# Changing a minibinder against a peptidoglycan-associated lipoprotein

The target is the Tol-Pal system peptidoglycan-associated lipoprotein from Arcobacteraceae.

Target sequence: MKKLGLYSLLVIGLLFTAGCSQKEVDANNSAKGSEDSAQTTSTDGVKEGTILEKSEKGSYYNIAGERVFIENVYFDYDKFTLTNENREKAVNNAKKLSKVEAGTTVVVYGNADERGSDEYNYALALKRANAVKNILVNNGVKANITIKSLGESNPVCTEQTESCWSKNRRVEQELEK

Starting binder sequence: GLLDLDDPEDVRHFEKLRRMLDDEEFREALIEPQKDSGEYTEEDIRRLREAPDSETFARLYEELMERAKRAA

The two are predicted to dock like this:
């Protein structure tokens, strides 16, 4: 039996289908003081879907004239099913994103920790992104939703510990034009 | 890293990956981003969706990805 065809697909798919755009969203380090929410609304003149601030557990966006937190959704090792806690995060995100105009695109990025082959992690991360997308669709999000897998290529930390790995097993949801 | 067929964990992951490719929802998740890329025709997309099994799907997907790389 020749296995090379499947390996060839998966290797190529992982390395080159991600749309090698600059995946780094430079929010310019204003994350600290804003979480106290002293400022709740004033986004006049800011384009719908603009990132306002990036934090460790999610990002703030301008949605319908308000500063809205969209939190990351996390997964257990080697799972693409959601725990009850993280399903709630995805549902809460969907309620907030339901206010986004239909012309806006929501990109759902899947991520994995470093363990496993590149091909497997690309597929696992894509499954994670799809799970979150399905929740968004089923909860009334009208925006165009695109999923992308980053596999293990976009870690938030690189330590070989469960504390770090758990932060990398995540889905991020970004608003784009 | 690279898939190591002598590593039992990598073998288990490979078998899970093969089962993922048999899932039509997963195939659609691979296909849908390509509709808006401008690199694939509607016929390309239809052929991927109509692939009768994971092996045919994998071959078609690889062919289209290689074509896209050469065009870039």

Every structure and outcome here is a computed prediction, not a laboratory measurement.

1. Problem: What does H13Y do in the binder's first helix? Solution: It is predicted to be damaging, so the starting design remains the baseline. H13 rests against target Y120, while the tyrosine cannot be placed reliably, leaving the cause unclear.

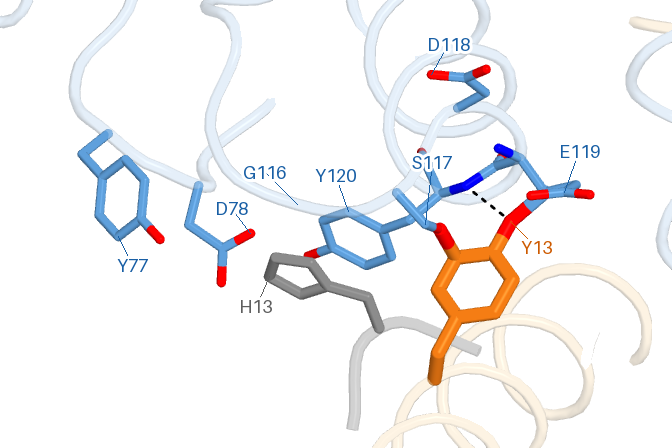
H13Y near target D78, S117 and Y120, with the old side chain gray, the new one orange and target residues blue. In every panel, a dashed line is a polar contact in that particular model; some don't hold up in repeat predictions, and the text doesn't count them.

2. Problem: How does E62M fare in helix 4? Solution: The design is predicted to bind far more tightly and becomes the baseline. E62 hydrogen-bonds to target S8, whereas M62 lies against target E119 in a shifted pose, where a neutral side chain plausibly suits better than another acid. Binder L2 and L3 also gain contact with E119, while binder E25 loses its hydrogen bonds to target N130 and N134, and binder A29 eases off target L126.

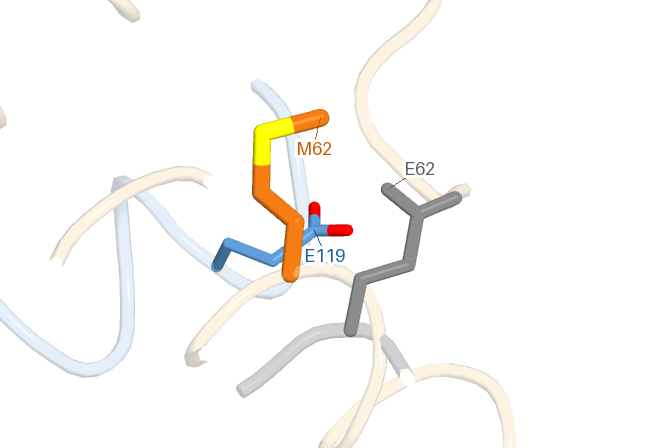
E62M beside target E119, with the old binder laid onto the new pose.

3. Problem: What follows from A29M in helix 2? Solution: The predicted effect is positive, and the change is kept. Alanine only grazes target L126 and I147, but methionine settles against both and against N130. Its longer nonpolar chain probably fills space that alanine leaves empty.

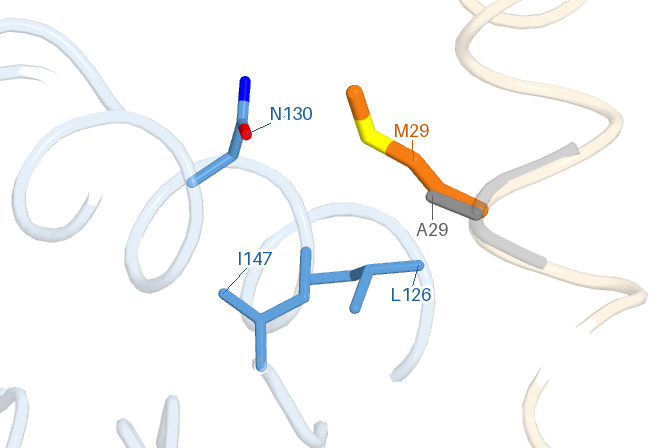
A29M with target L126, N130 and I147.

4. Problem: What about P33E+Y61V+K69R, across helices 2 and 4? Solution: The combination is predicted to be advantageous and joins the baseline. P33 has no lasting contact, whereas E33 lies against target Y122, L126 and K148 and hydrogen-bonds to Y122 and the S149 backbone. V61 gives up tyrosine's packing and hydrogen bond with target E119, and R69 preserves the salt bridge to target D118. The pose shifts, and binder H13 leaves target Y120. E33's new bonds may explain the gain, but no change is tested alone.

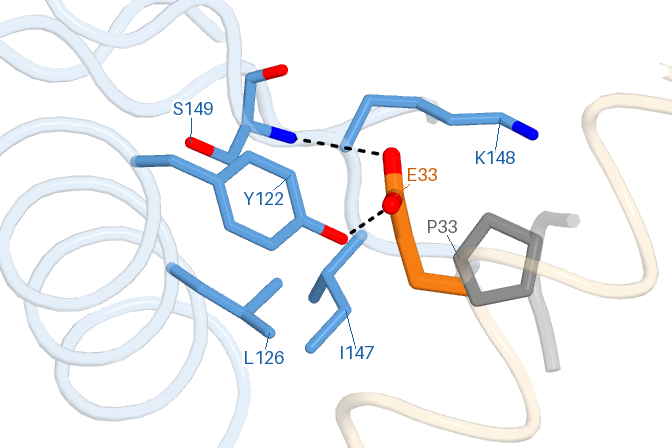
P33E with target Y122, L126, K148 and S149.

5. Problem: How does G1K+F26W+L30W affect the N-terminus and helix 2? Solution: Predicted binding is far weaker, and the baseline stands. K1 keeps glycine's backbone bonds to target D118. W26 trades target A123 for N130, W30 trades target L126 for A123, and binder E33 loses L126 as well. The two bulky rings may push the binder out of position, though their effects cannot be separated.

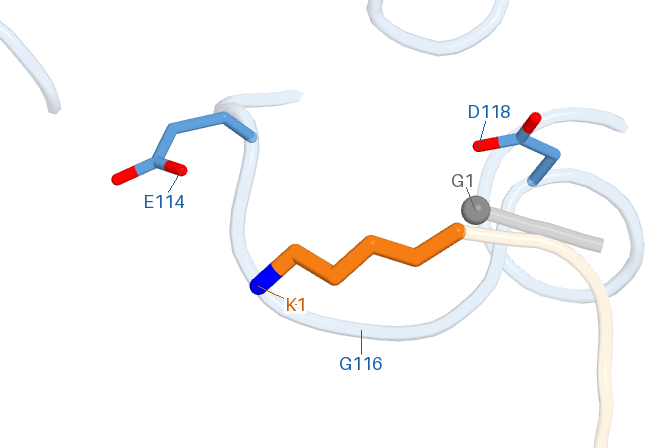
G1K with target E114, G116 and D118.

6. Problem: What happens with G1Y+L2Y+E33W, in the same two regions? Solution: The set is predicted to be severely damaging and is dropped. Y1 adds contacts with target K3, G116 and S117, but Y2 loses leucine's backbone bond to target D118. W33 retains glutamate's packing without its hydrogen bonds to target Y122 and S149. Added aromatic surface apparently does not make up for the lost bonds.

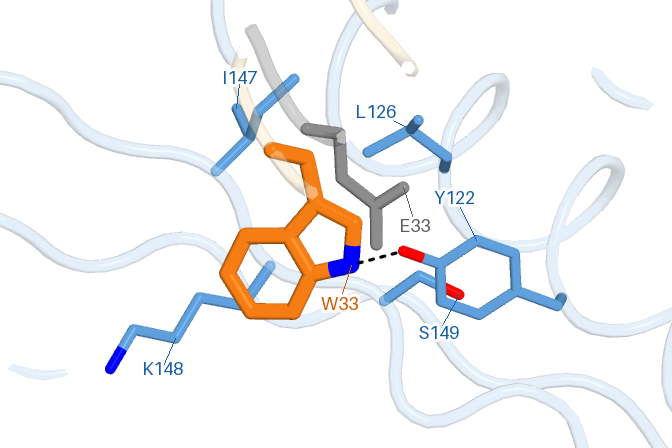
E33W with target Y122, L126, K148 and S149.

7. Problem: What does K16H+M20V+F26D do in helices 1 and 2? Solution: The predicted effect is strongly negative, so none is kept. H16 hydrogen-bonds to target Y120 but loses lysine's salt bridge to target D78. V20 lacks methionine's reach to target F80, A123 and L124. D26 forms a salt bridge with target K127 while giving up A123 and L126. Lost nonpolar contact is a likely contributor.

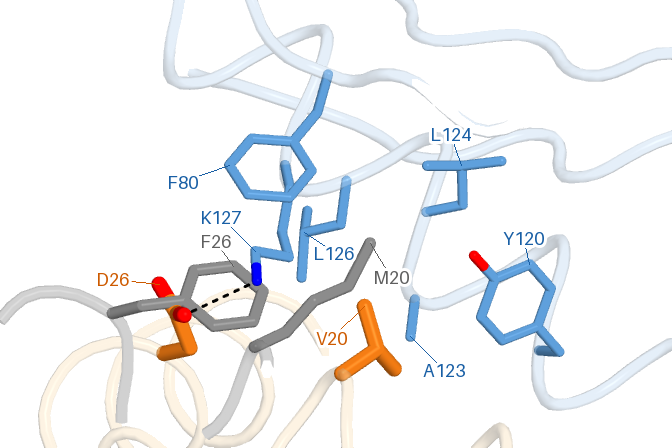
M20V+F26D with target F80, A123, L124, L126 and K127.

8. Problem: How does H13N fare in helix 1? Solution: It is predicted to be tolerated, leaving the baseline unchanged. Histidine sits against target G116, while asparagine only brushes G116, S117 and Y120. That histidine contact seems to contribute little.

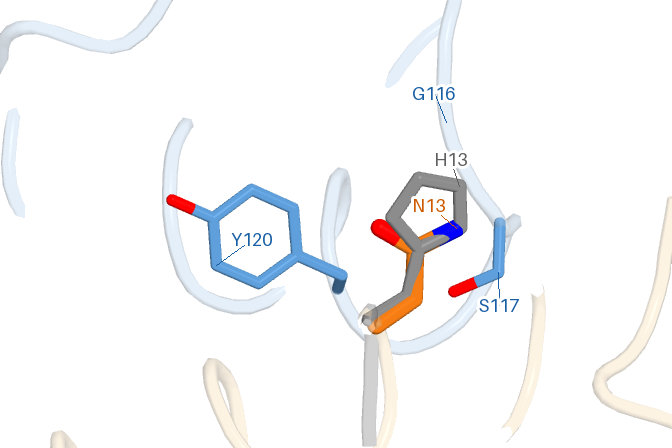
H13N with target G116, S117 and Y120.

9. Problem: What comes of Q34L in helix 2? Solution: Predicted binding is about the same, and Q34 stays. Leucine replaces a hydrogen bond to target Y122 with nonpolar contact, and binder H13 regains target Y120. Tyrosine offers both a hydroxyl and a ring, which may let it suit either partner.

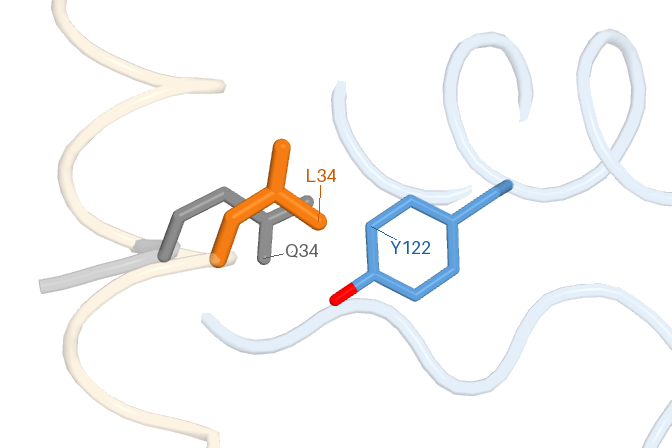
Q34L beside target Y122.

10. Problem: What about H13S+F26Y+R69L, spread over three helices? Solution: The design is predicted to bind much more weakly and is set aside. S13 swaps contact with target G116 for a hydrogen bond to S117. Y26 keeps phenylalanine's contacts and bonds to the backbone of target A123. L69 touches target K3 but loses the salt bridge to D118. That loss, or a hydroxyl in a largely nonpolar patch, could be responsible.

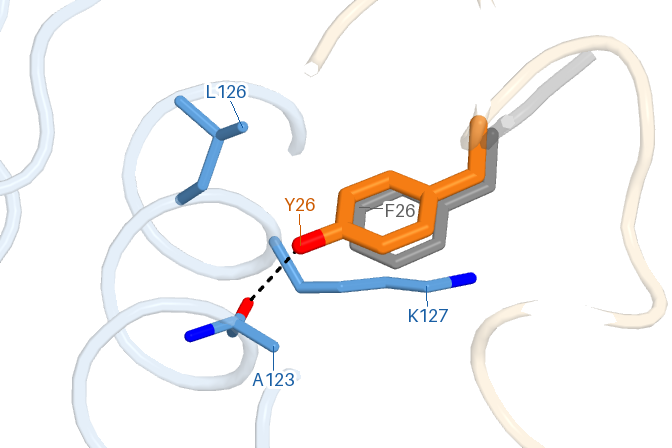
F26Y with target A123, L126 and K127.

11. Problem: What does H13Q do in helix 1? Solution: The predicted effect is neutral, so H13 remains. Glutamine keeps contact with target G116, reaches Y120 and hydrogen-bonds to S117. These bonds may merely replace ones made with water.

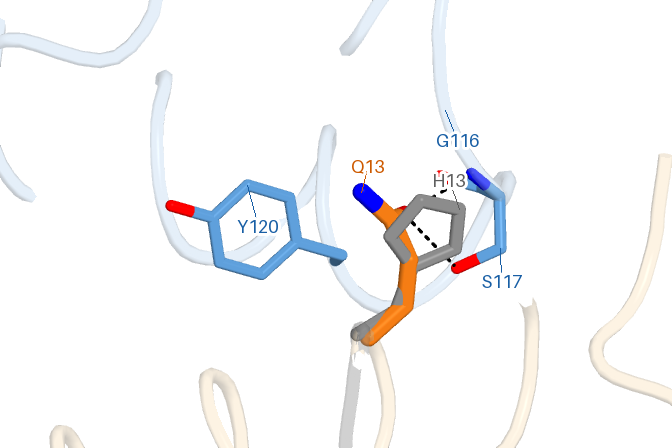
H13Q with target G116, S117 and Y120.

12. Problem: How does V61L play out in helix 4? Solution: It is predicted to be tolerated but is not adopted. Valine skims target E119, while leucine meets target Y122 in a shifted pose. The added contact brings no evident benefit.

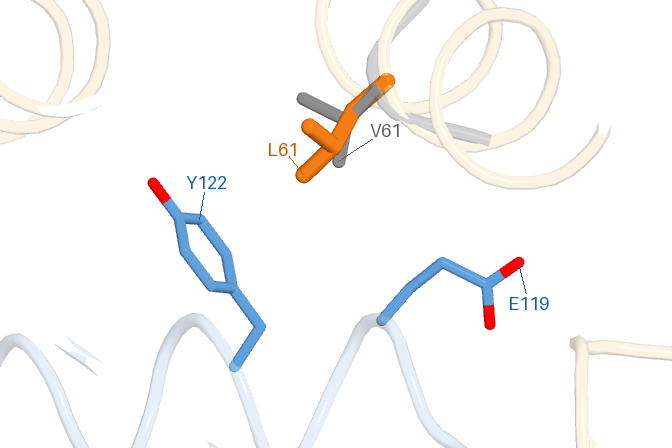
V61L with target E119 and Y122.

13. Problem: What follows from G1F+L17Y+M20Q, at the N-terminus and in helix 1? Solution: A large negative effect is predicted, and the baseline holds. F1 gains target G116 and S117 but loses the backbone-to-backbone bond with D118. Y17 presses against target E119, Y120 and A123, which leucine hardly reaches. Q20 keeps only target K127 from methionine's broad patch, while binder H13 and M65 lose target G116 and Y122, respectively. Removing M20 is a plausible, unisolated cause.

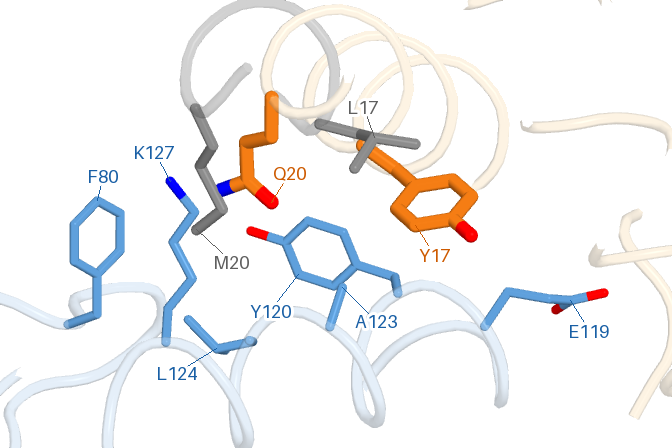
L17Y+M20Q with target F80, E119, Y120, A123 and K127.

14. Problem: What happens with S37Q in helix 2? Solution: The prediction is essentially unchanged, and S37 stays. Serine grazes target K148, and glutamine only skirts K148 and K3, suggesting a peripheral position. The pose shifts, and binder H13 meets target Y120.

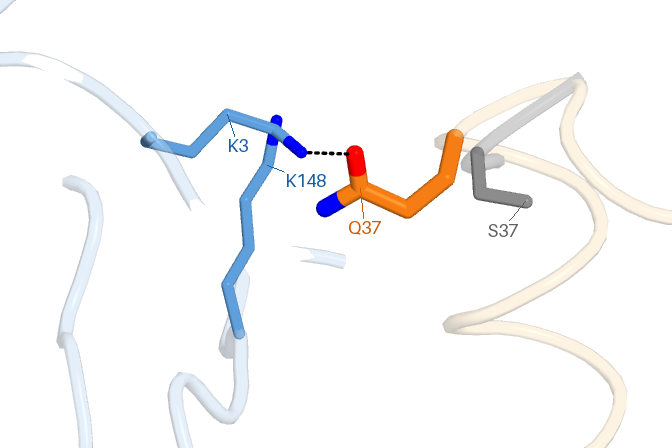
S37Q with target K3 and K148.

15. Problem: How does G1K+L3A+R69K fare at the binder's two ends? Solution: The trio is predicted to be tolerated, without replacing the baseline. A3 loses leucine's packing against target S117 and E119, but positions 1 and 3 keep their backbone bonds, and K69 keeps the salt bridge to target D118. Binder H13 gains target Y120. The preserved bonds seem to matter more than the exact side chains.

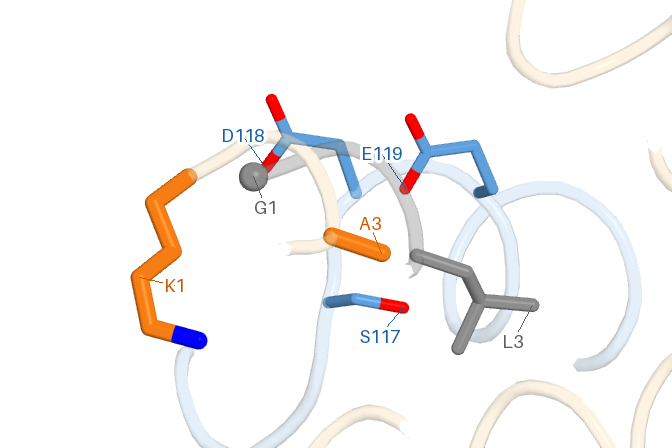
G1K+L3A with target S117, D118 and E119.

16. Problem: What does M62L do in helix 4? Solution: Predicted binding holds level, and M62 is retained. Both side chains rest against target E119 despite a shift in pose, so either nonpolar residue appears to serve.

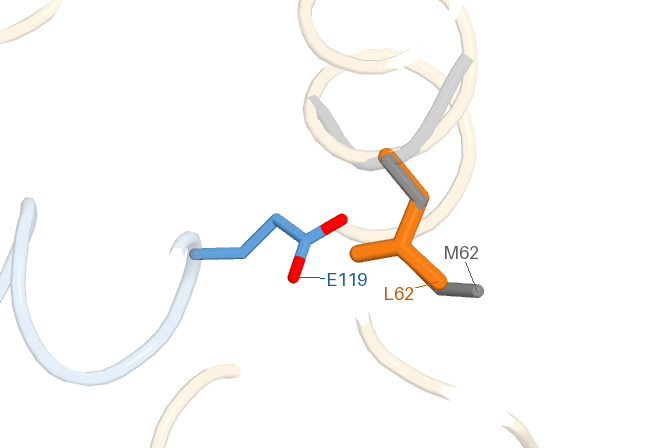
M62L beside target E119.

17. Problem: What about L2I+M20T+D36L, in the N-terminal loop and first two helices? Solution: It is predicted to be damaging and is not kept. T20 retains only target K127 from methionine's patch, and binder positions 2 and 3 lose their backbone bonds to target D118 and E119. Position 36 moves from brushing target K148 to brushing T146. The losses presumably outweigh a new salt bridge from binder R69 to target E119.

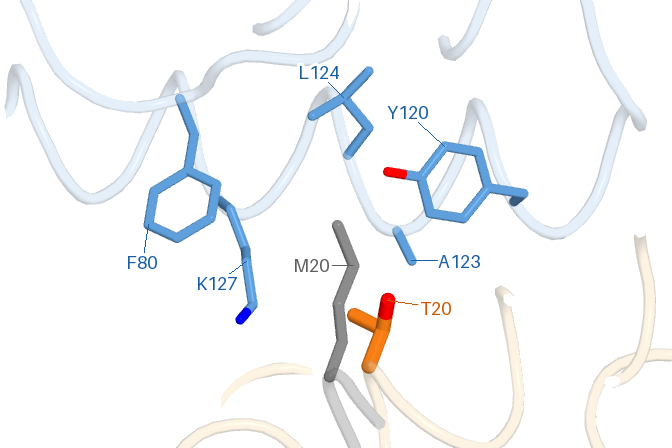
M20T with target F80, Y120, A123, L124 and K127.

The best design carries A29M+P33E+Y61V+E62M+K69R. It is predicted to bind far more tightly than the start, with a confidently modelled interface.

Final sequence: GLLDLDDPEDVRHFEKLRRMLDDEEFREMLIEEQKDSGEYTEEDIRRLREAPDSETFARLVMELMERARRAA

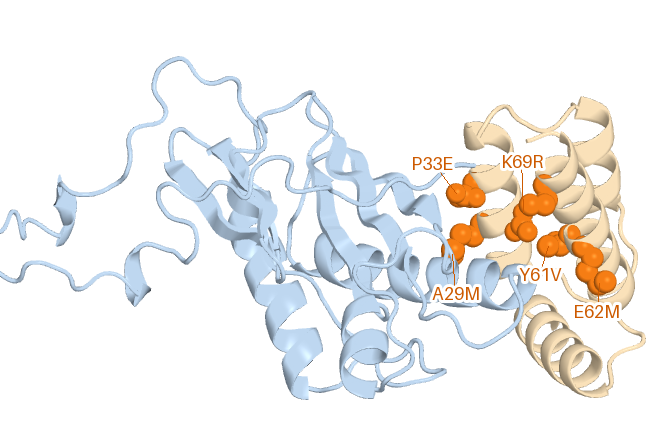
The final complex, with the target pale blue, the binder pale orange and side chains that differ from the start as orange spheres.

The predictions favor nonpolar coverage of the target helix around Y120 to N130, supplied by binder M20, F26, M29 and L30, with M65 beside target Y122. They also favor methionine or leucine over glutamate at binder position 62, next to target E119. Polar anchors surround this core: binder E33 bonds to target Y122 and S149, binder K16 pairs with target D78, and arginine or lysine at binder position 69 pairs with target D118. The binder's N-terminal backbone holds target D118 and E119.

Binder positions 13, 34, 37 and 61 allow some variation, though tyrosine at 13 is disfavored in the starting design. The predictions also discourage shorter or polar replacements for M20, substitutes for F26, tryptophan at 30 or 33, and loss of the polar anchors. These last warnings come from combined changes, so each position's share remains uncertain.